The target is a type II toxin-antitoxin system HigB family toxin from unclassified Caldilineaceae.

Target sequence: MDLINEPIIDRAKRKHADARDWLTNWCHEVRSSSWENPDAVRNLFPRASILPDNRVVFRVKGNRYRLIVHIDYRKGIVVAVFFGTHAEYDEFNAREA

Starting nanobody, numbered sequentially along the chain: DVQLVESGGGLVQAGGSLGLSCAASGTISSGNFMGWYRQAPGKQREMVATSFSNGQTLYADSAKGRFTISRDNAKNTVYLQMNSLKPEDTAVYYCNYKVYRPFKGPEDYWGQGTQVTVSS

The predicted pose of the binder on its target:
Amino acid sequence: MDLINEPIIDRAKRKHADARDWLTNWCHEVRSSSWENPDAVRNLFPRASILPDNRVVFRVKGNRYRLIVHIDYRKGIVVAVFFGTHAEYDEFNAREA
Amino acid sequence: DVQLVESGGGLVQAGGSLGLSCAASGTISSGNFMGWYRQAPGKQREMVATSFSNGQTLYADSAKGRFTISRDNAKNTVYLQMNSLKPEDTAVYYCNYKVYRPFKGPEDYWGQGTQVTVSS
């Protein structure tokens, strides 16, 4: 898959040192994978949440952080759109609801 | 809201070149895709090329090596240089502006389209 908007990931690695290795591995898995559908994503990341509009939520460091992406399976792209603590995720989600 | 103004379409012979431009105005998000899709009669609209605001680009296989997308973020303008044009490139070309959002579907705007006709 092609990873778009990687600067969100780079900022997350700098801000949250405990997530750095997980995020580095996640970027590697994205770039080395050809995900055709959501089941391919859950095969690698069983705890990922599949949401409407091809959004996927990854759980980082257990329940500490959330990574949200959009996946276009036809174009083979992953667009990073959010990284934050679970509290930041809940606050932002409530404000956008 | 975002408004898109396309220009640069027309009639050209096979093997020729055309440049398209599209200027966006209104409330522009810092993280956006701008690019072109096309639709030939009786076919579905398809991606040709798109550029993310950080300079990353995507091309359809049919465009690779012939078409070049570029953007000027200061002008909120995207350009498509089309070379080695073929009759199968004949279509209406639509400018697209898209922002992916974490908790909603994407924000999505389209231009009115510009006709490109490639004669044999």

All structures and outcomes here come from computation, so "better" and "worse" describe predictions, not measured affinities.

## Mutant 1

Q56N/P102L/F103V was predicted to bind much worse than the starting nanobody. Originally, Q56 in CDR2 hydrogen-bonded to the backbone of target L3 and N5. In CDR3, P102 lay against target I68 and F82, and F103 against I68, Y89, F92, N93 and E96. The mutant could not be placed reliably, so its contacts offered no explanation.

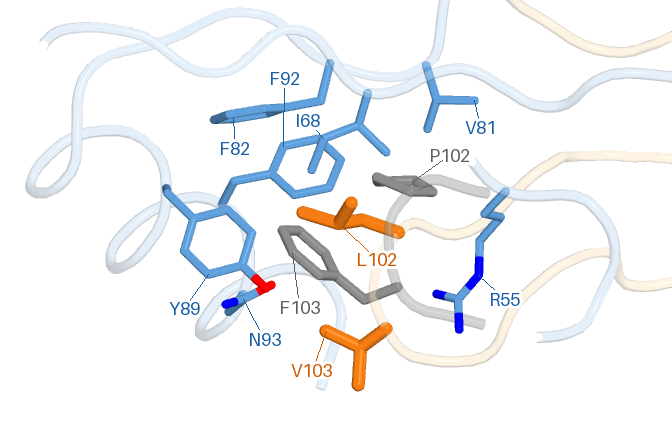
P102L/F103V near target R55, I68, F82, Y89 and F92, with old side chains in gray, new ones in orange and target residues in blue. Here and below, any dashes link polar atoms that lie close in one sampled model; the description keeps to bonds found in a majority of the models.

## Mutant 2

K104R/G105P, in CDR3, was predicted to strengthen binding and became the parent sequence. K104 had rested on target E96, whereas arginine only grazed R55 and E96. Proline, lacking an amide hydrogen, gave up glycine's backbone hydrogen bond to target D53. These sparser contacts did not explain the gain, though proline may have stiffened the loop.

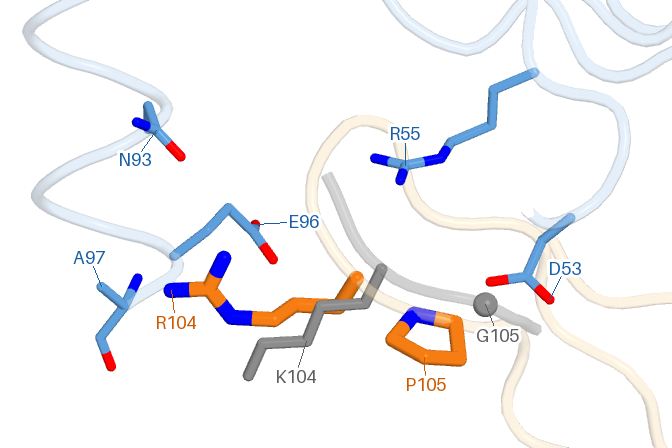
K104R/G105P beside target D53, R55 and E96.

## Mutant 3

With R101K/P106M, predicted binding was reduced. CDR3 position 101 kept its backbone hydrogen bond to target H70, while M106 replaced proline's packing on target D53 with a backbone hydrogen bond. Nothing in that exchange clearly accounted for the loss.

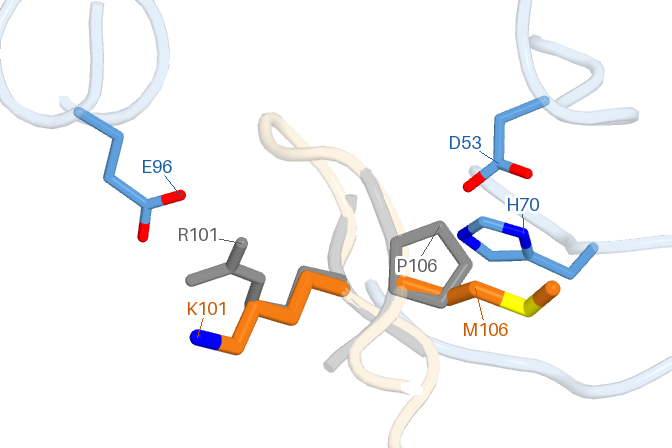
R101K/P106M with target D53, H70 and E96.

## Mutant 4

The CDR2 pair N54D/Q56K gave a predicted loss. D54 hydrogen-bonded to the backbone of target N5, which asparagine had only brushed. K56 formed a salt bridge with target E6 but lost the bond to N5, and binder F52 also left N5. Glutamine's amide, both donor and acceptor, may suit this stretch of backbone better than lysine.

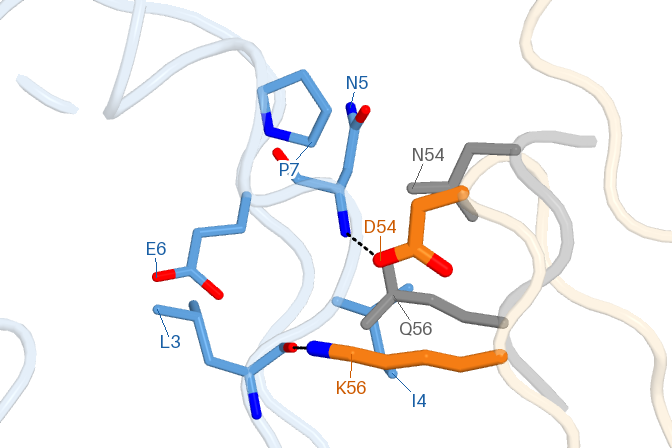
N54D/Q56K along target L3, I4, N5 and E6.

## Mutant 5

K98E/P102R/P106K, all in CDR3, was predicted to bind better and became the parent sequence. E98 turned a likely repulsion with target K75 into a salt bridge, despite lying near target D72. R102 gave up proline's contacts with target R55 and I68, but kept V81 and F82 and formed a salt bridge with E96. K106 left target D53 and sat near the like-charged K75. The new charge pairs plausibly outweighed the new repulsions.

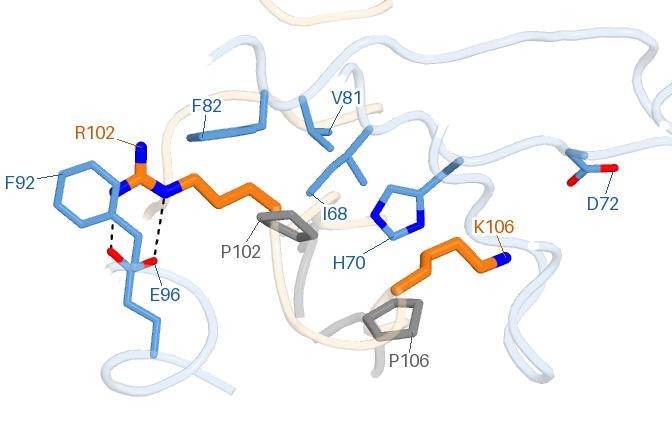
P102R/P106K with target D72, V81, F82 and E96.

## Mutant 6

E98V/R102P/K106A produced a large predicted loss. The salt bridges to target K75 and E96 disappeared, and neither V98 nor A106 made lasting contact. Proline recovered its old contacts and the like-charge pairings were gone, yet this did not compensate, suggesting that the bridges mattered more.

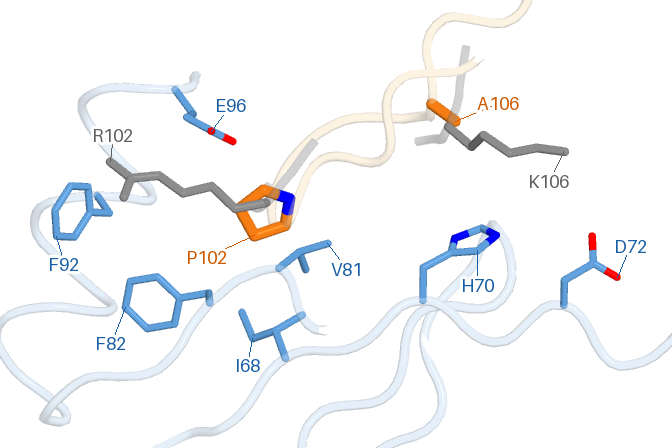
R102P/K106A with target I68, V81, F82 and E96.

## Mutant 7

For G31L/R101Y the predicted effect was positive, and both changes entered the parent sequence. In CDR1, leucine reached target V81, where glycine had made no stable contact. Y101 preserved the backbone bond to target H70, while binder R104 and P105 settled against target A97 and R55, respectively. Added packing was a plausible cause, though neither change was tested alone.

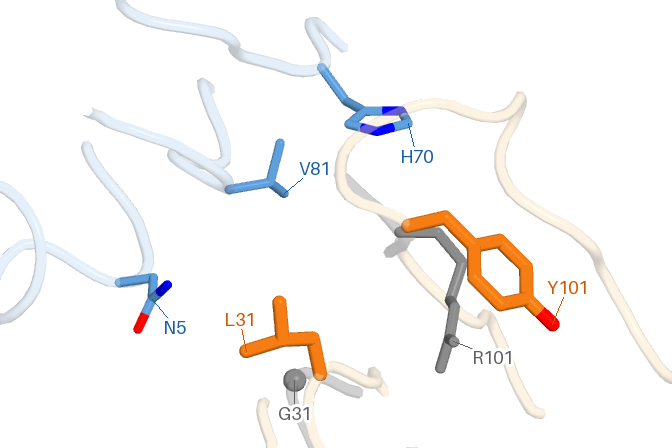
G31L/R101Y near target N5, H70 and V81.

## Mutant 8

R104M/P105A was predicted to weaken binding. Methionine lost arginine's contact with target A97 and merely skimmed nearby residues, and binder F103 also left A97. Alanine gained a backbone hydrogen bond to target D53 but no longer reached R55. The bond apparently did not repay the lost packing.

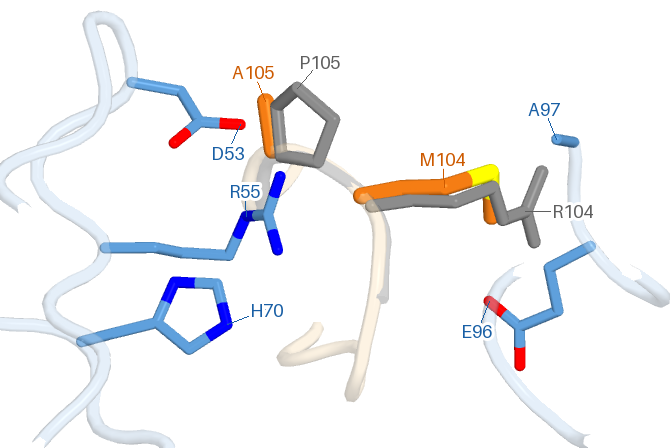
R104M/P105A among target D53, R55, E96 and A97.

## Mutant 9

Predicted binding fell sharply with Y100V/P105R. In CDR3, valine retained tyrosine's contacts with target H70 and V79, and the backbone bond to H70 shifted from binder position 101 to 100. R105 lost proline's packing on target R55 and scarcely reached D53. Binder R102 also left target F82, so the loop may have been seated less well.

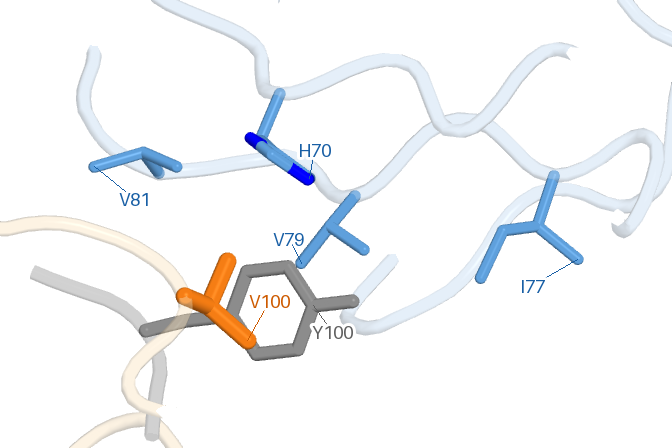
Y100V with target H70, I77, V79 and V81.

## Mutant 10

F52I/L58W/F103A was predicted to bind far worse. In CDR2, I52 kept target I4 but lost N5 and V79, while W58 added I4 to leucine's contact with I77. F103 had nestled among target I68, F82, Y89, F92 and neighboring residues; alanine touched only E96. Emptying this largely hydrophobic site was probably costly, although the other changes may have contributed.

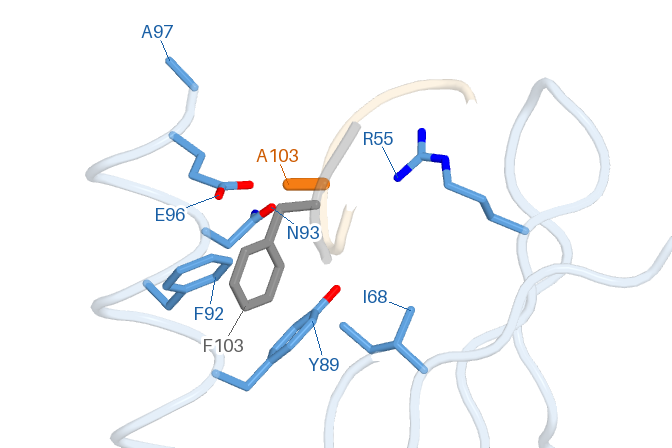
F103A facing target I68, Y89, F92 and E96.

## Mutant 11

The predicted effect of Q56K/R102P was negative. K56 paired with target D2 but lost glutamine's bonds to the L3 and N5 backbone. P102 kept target V81 while losing F82 and the E96 salt bridge. As in mutant 4, lysine at 56 found an acidic partner without an overall gain.

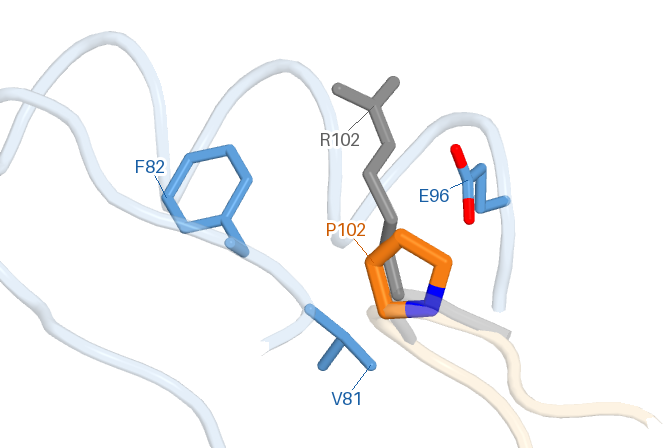
R102P beside target V81, F82 and E96.

## Mutant 12

With N54D/R102N, predicted binding was greatly reduced. Position 54 touched target N5 and P7 only lightly, before and after. The shorter, neutral N102 kept target F82 but lost V81 and the E96 salt bridge, and binder F103 and R104 left target A97. The contacts pointed to position 102 as the likelier cause.

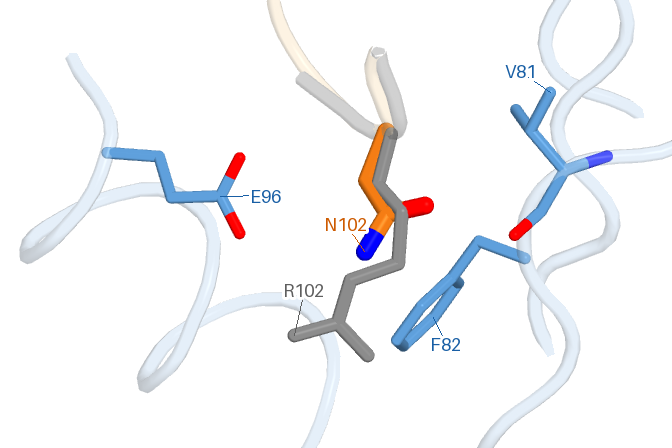
R102N beside target V81, F82 and E96.

## Mutant 13

Y100I/F103M led to a large predicted loss. Isoleucine held target H70 but not V79, and methionine retained all of phenylalanine's partners except A97. Binder R104 and P105 also lost some packing. The size of the loss was not obvious from these contacts; flat aromatic rings may fit these sites more closely than aliphatic chains.

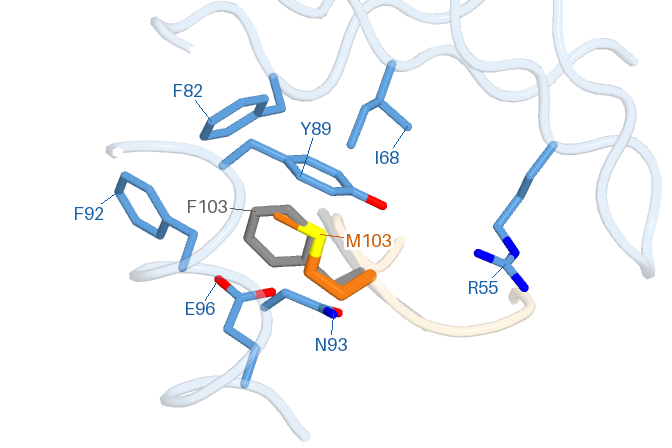
F103M among target I68, F82, Y89 and F92.

## Mutant 14

Q56I/R102F was predicted to weaken binding greatly. Isoleucine's side chain could not hydrogen-bond to target L3 and N5, and hardly met I4. F102 still covered target V81 and F82 but had no charge to pair with E96, and binder F103 lost F82 and A97. Hydrophobic bulk seemed a poor substitute for the polar interactions.

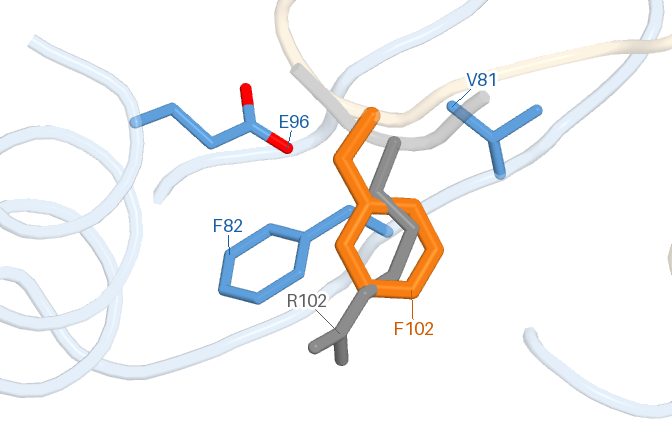
R102F beside target V81, F82 and E96.

## Mutant 15

For L58S/P105G, predicted binding was much reduced. The small, polar serine lost leucine's contact with target I77. Glycine restored the backbone bond to target D53 but gave up packing on D53 and R55. A lost hydrophobic contact and a more flexible CDR3 could both have contributed.

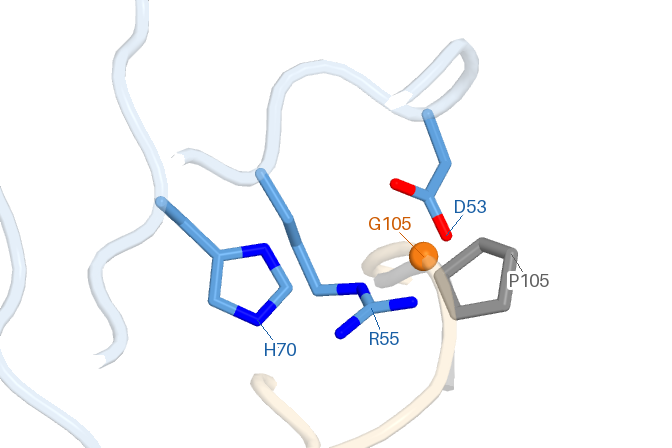
P105G near target D53, R55 and H70.

## Mutant 16

F52L/N54W was predicted to bind worse. Like isoleucine before it, L52 kept target I4 but lost N5 and V79, suggesting that the ring was needed to span them. W54 found no stable partner, and binder L31 moved from target V81 to N5.

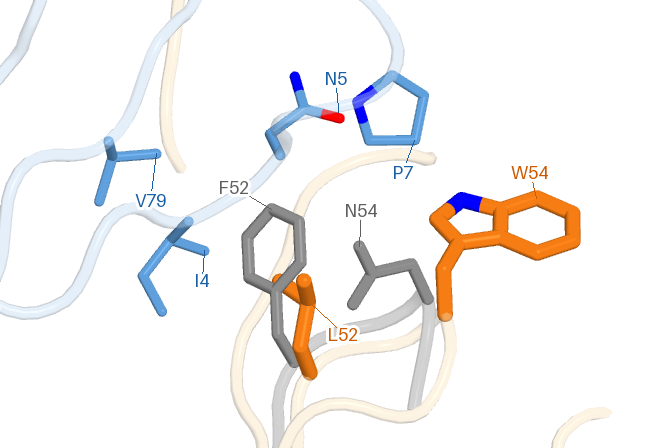
F52L/N54W near target I4, N5, P7 and V79.

## What the predictions favor

Mutant 7 remained the best design, combining G31L/K98E/R101Y/P102R/K104R/G105P/P106K. It was predicted to bind much better than the starting nanobody, with a confidently modelled interface.

Final sequence: DVQLVESGGGLVQAGGSLGLSCAASGTISSLNFMGWYRQAPGKQREMVATSFSNGQTLYADSAKGRFTISRDNAKNTVYLQMNSLKPEDTAVYYCNYEVYYRFRPKEDYWGQGTQVTVSS

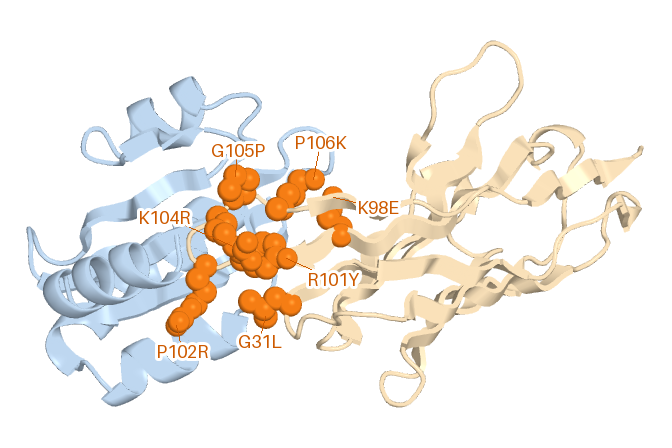
The final complex, with the target in pale blue, the binder in pale orange and side chains differing from the start as orange spheres.

Changes always came in groups, so preferences at single positions are inferences. The predictions favored aromatic binder residues at the main packing sites: F103 among target I68, F82, Y89 and F92, Y100 on H70 and V79, and F52 across I4, N5 and V79. Hydrophobic L31, F33 and L58 covered more of the target's strands, at V81, I4 and I77.

Around this packing, they favored well-placed polar groups: an acid at binder position 98 for target K75, which framework Y37 also hydrogen-bonded; arginine at 102, long enough to lie on V81 and F82 while pairing with E96; and glutamine at 56 for the L3 and N5 backbone. Binder Y101 held target H70 through its backbone, and R104 and P105 rested on A97 and on D53 and R55, respectively.

The predictions argued against replacing the aromatic anchors with aliphatic residues, shrinking L58, removing the salt bridges to target K75 and E96, or trading Q56 or P105 for a new polar contact.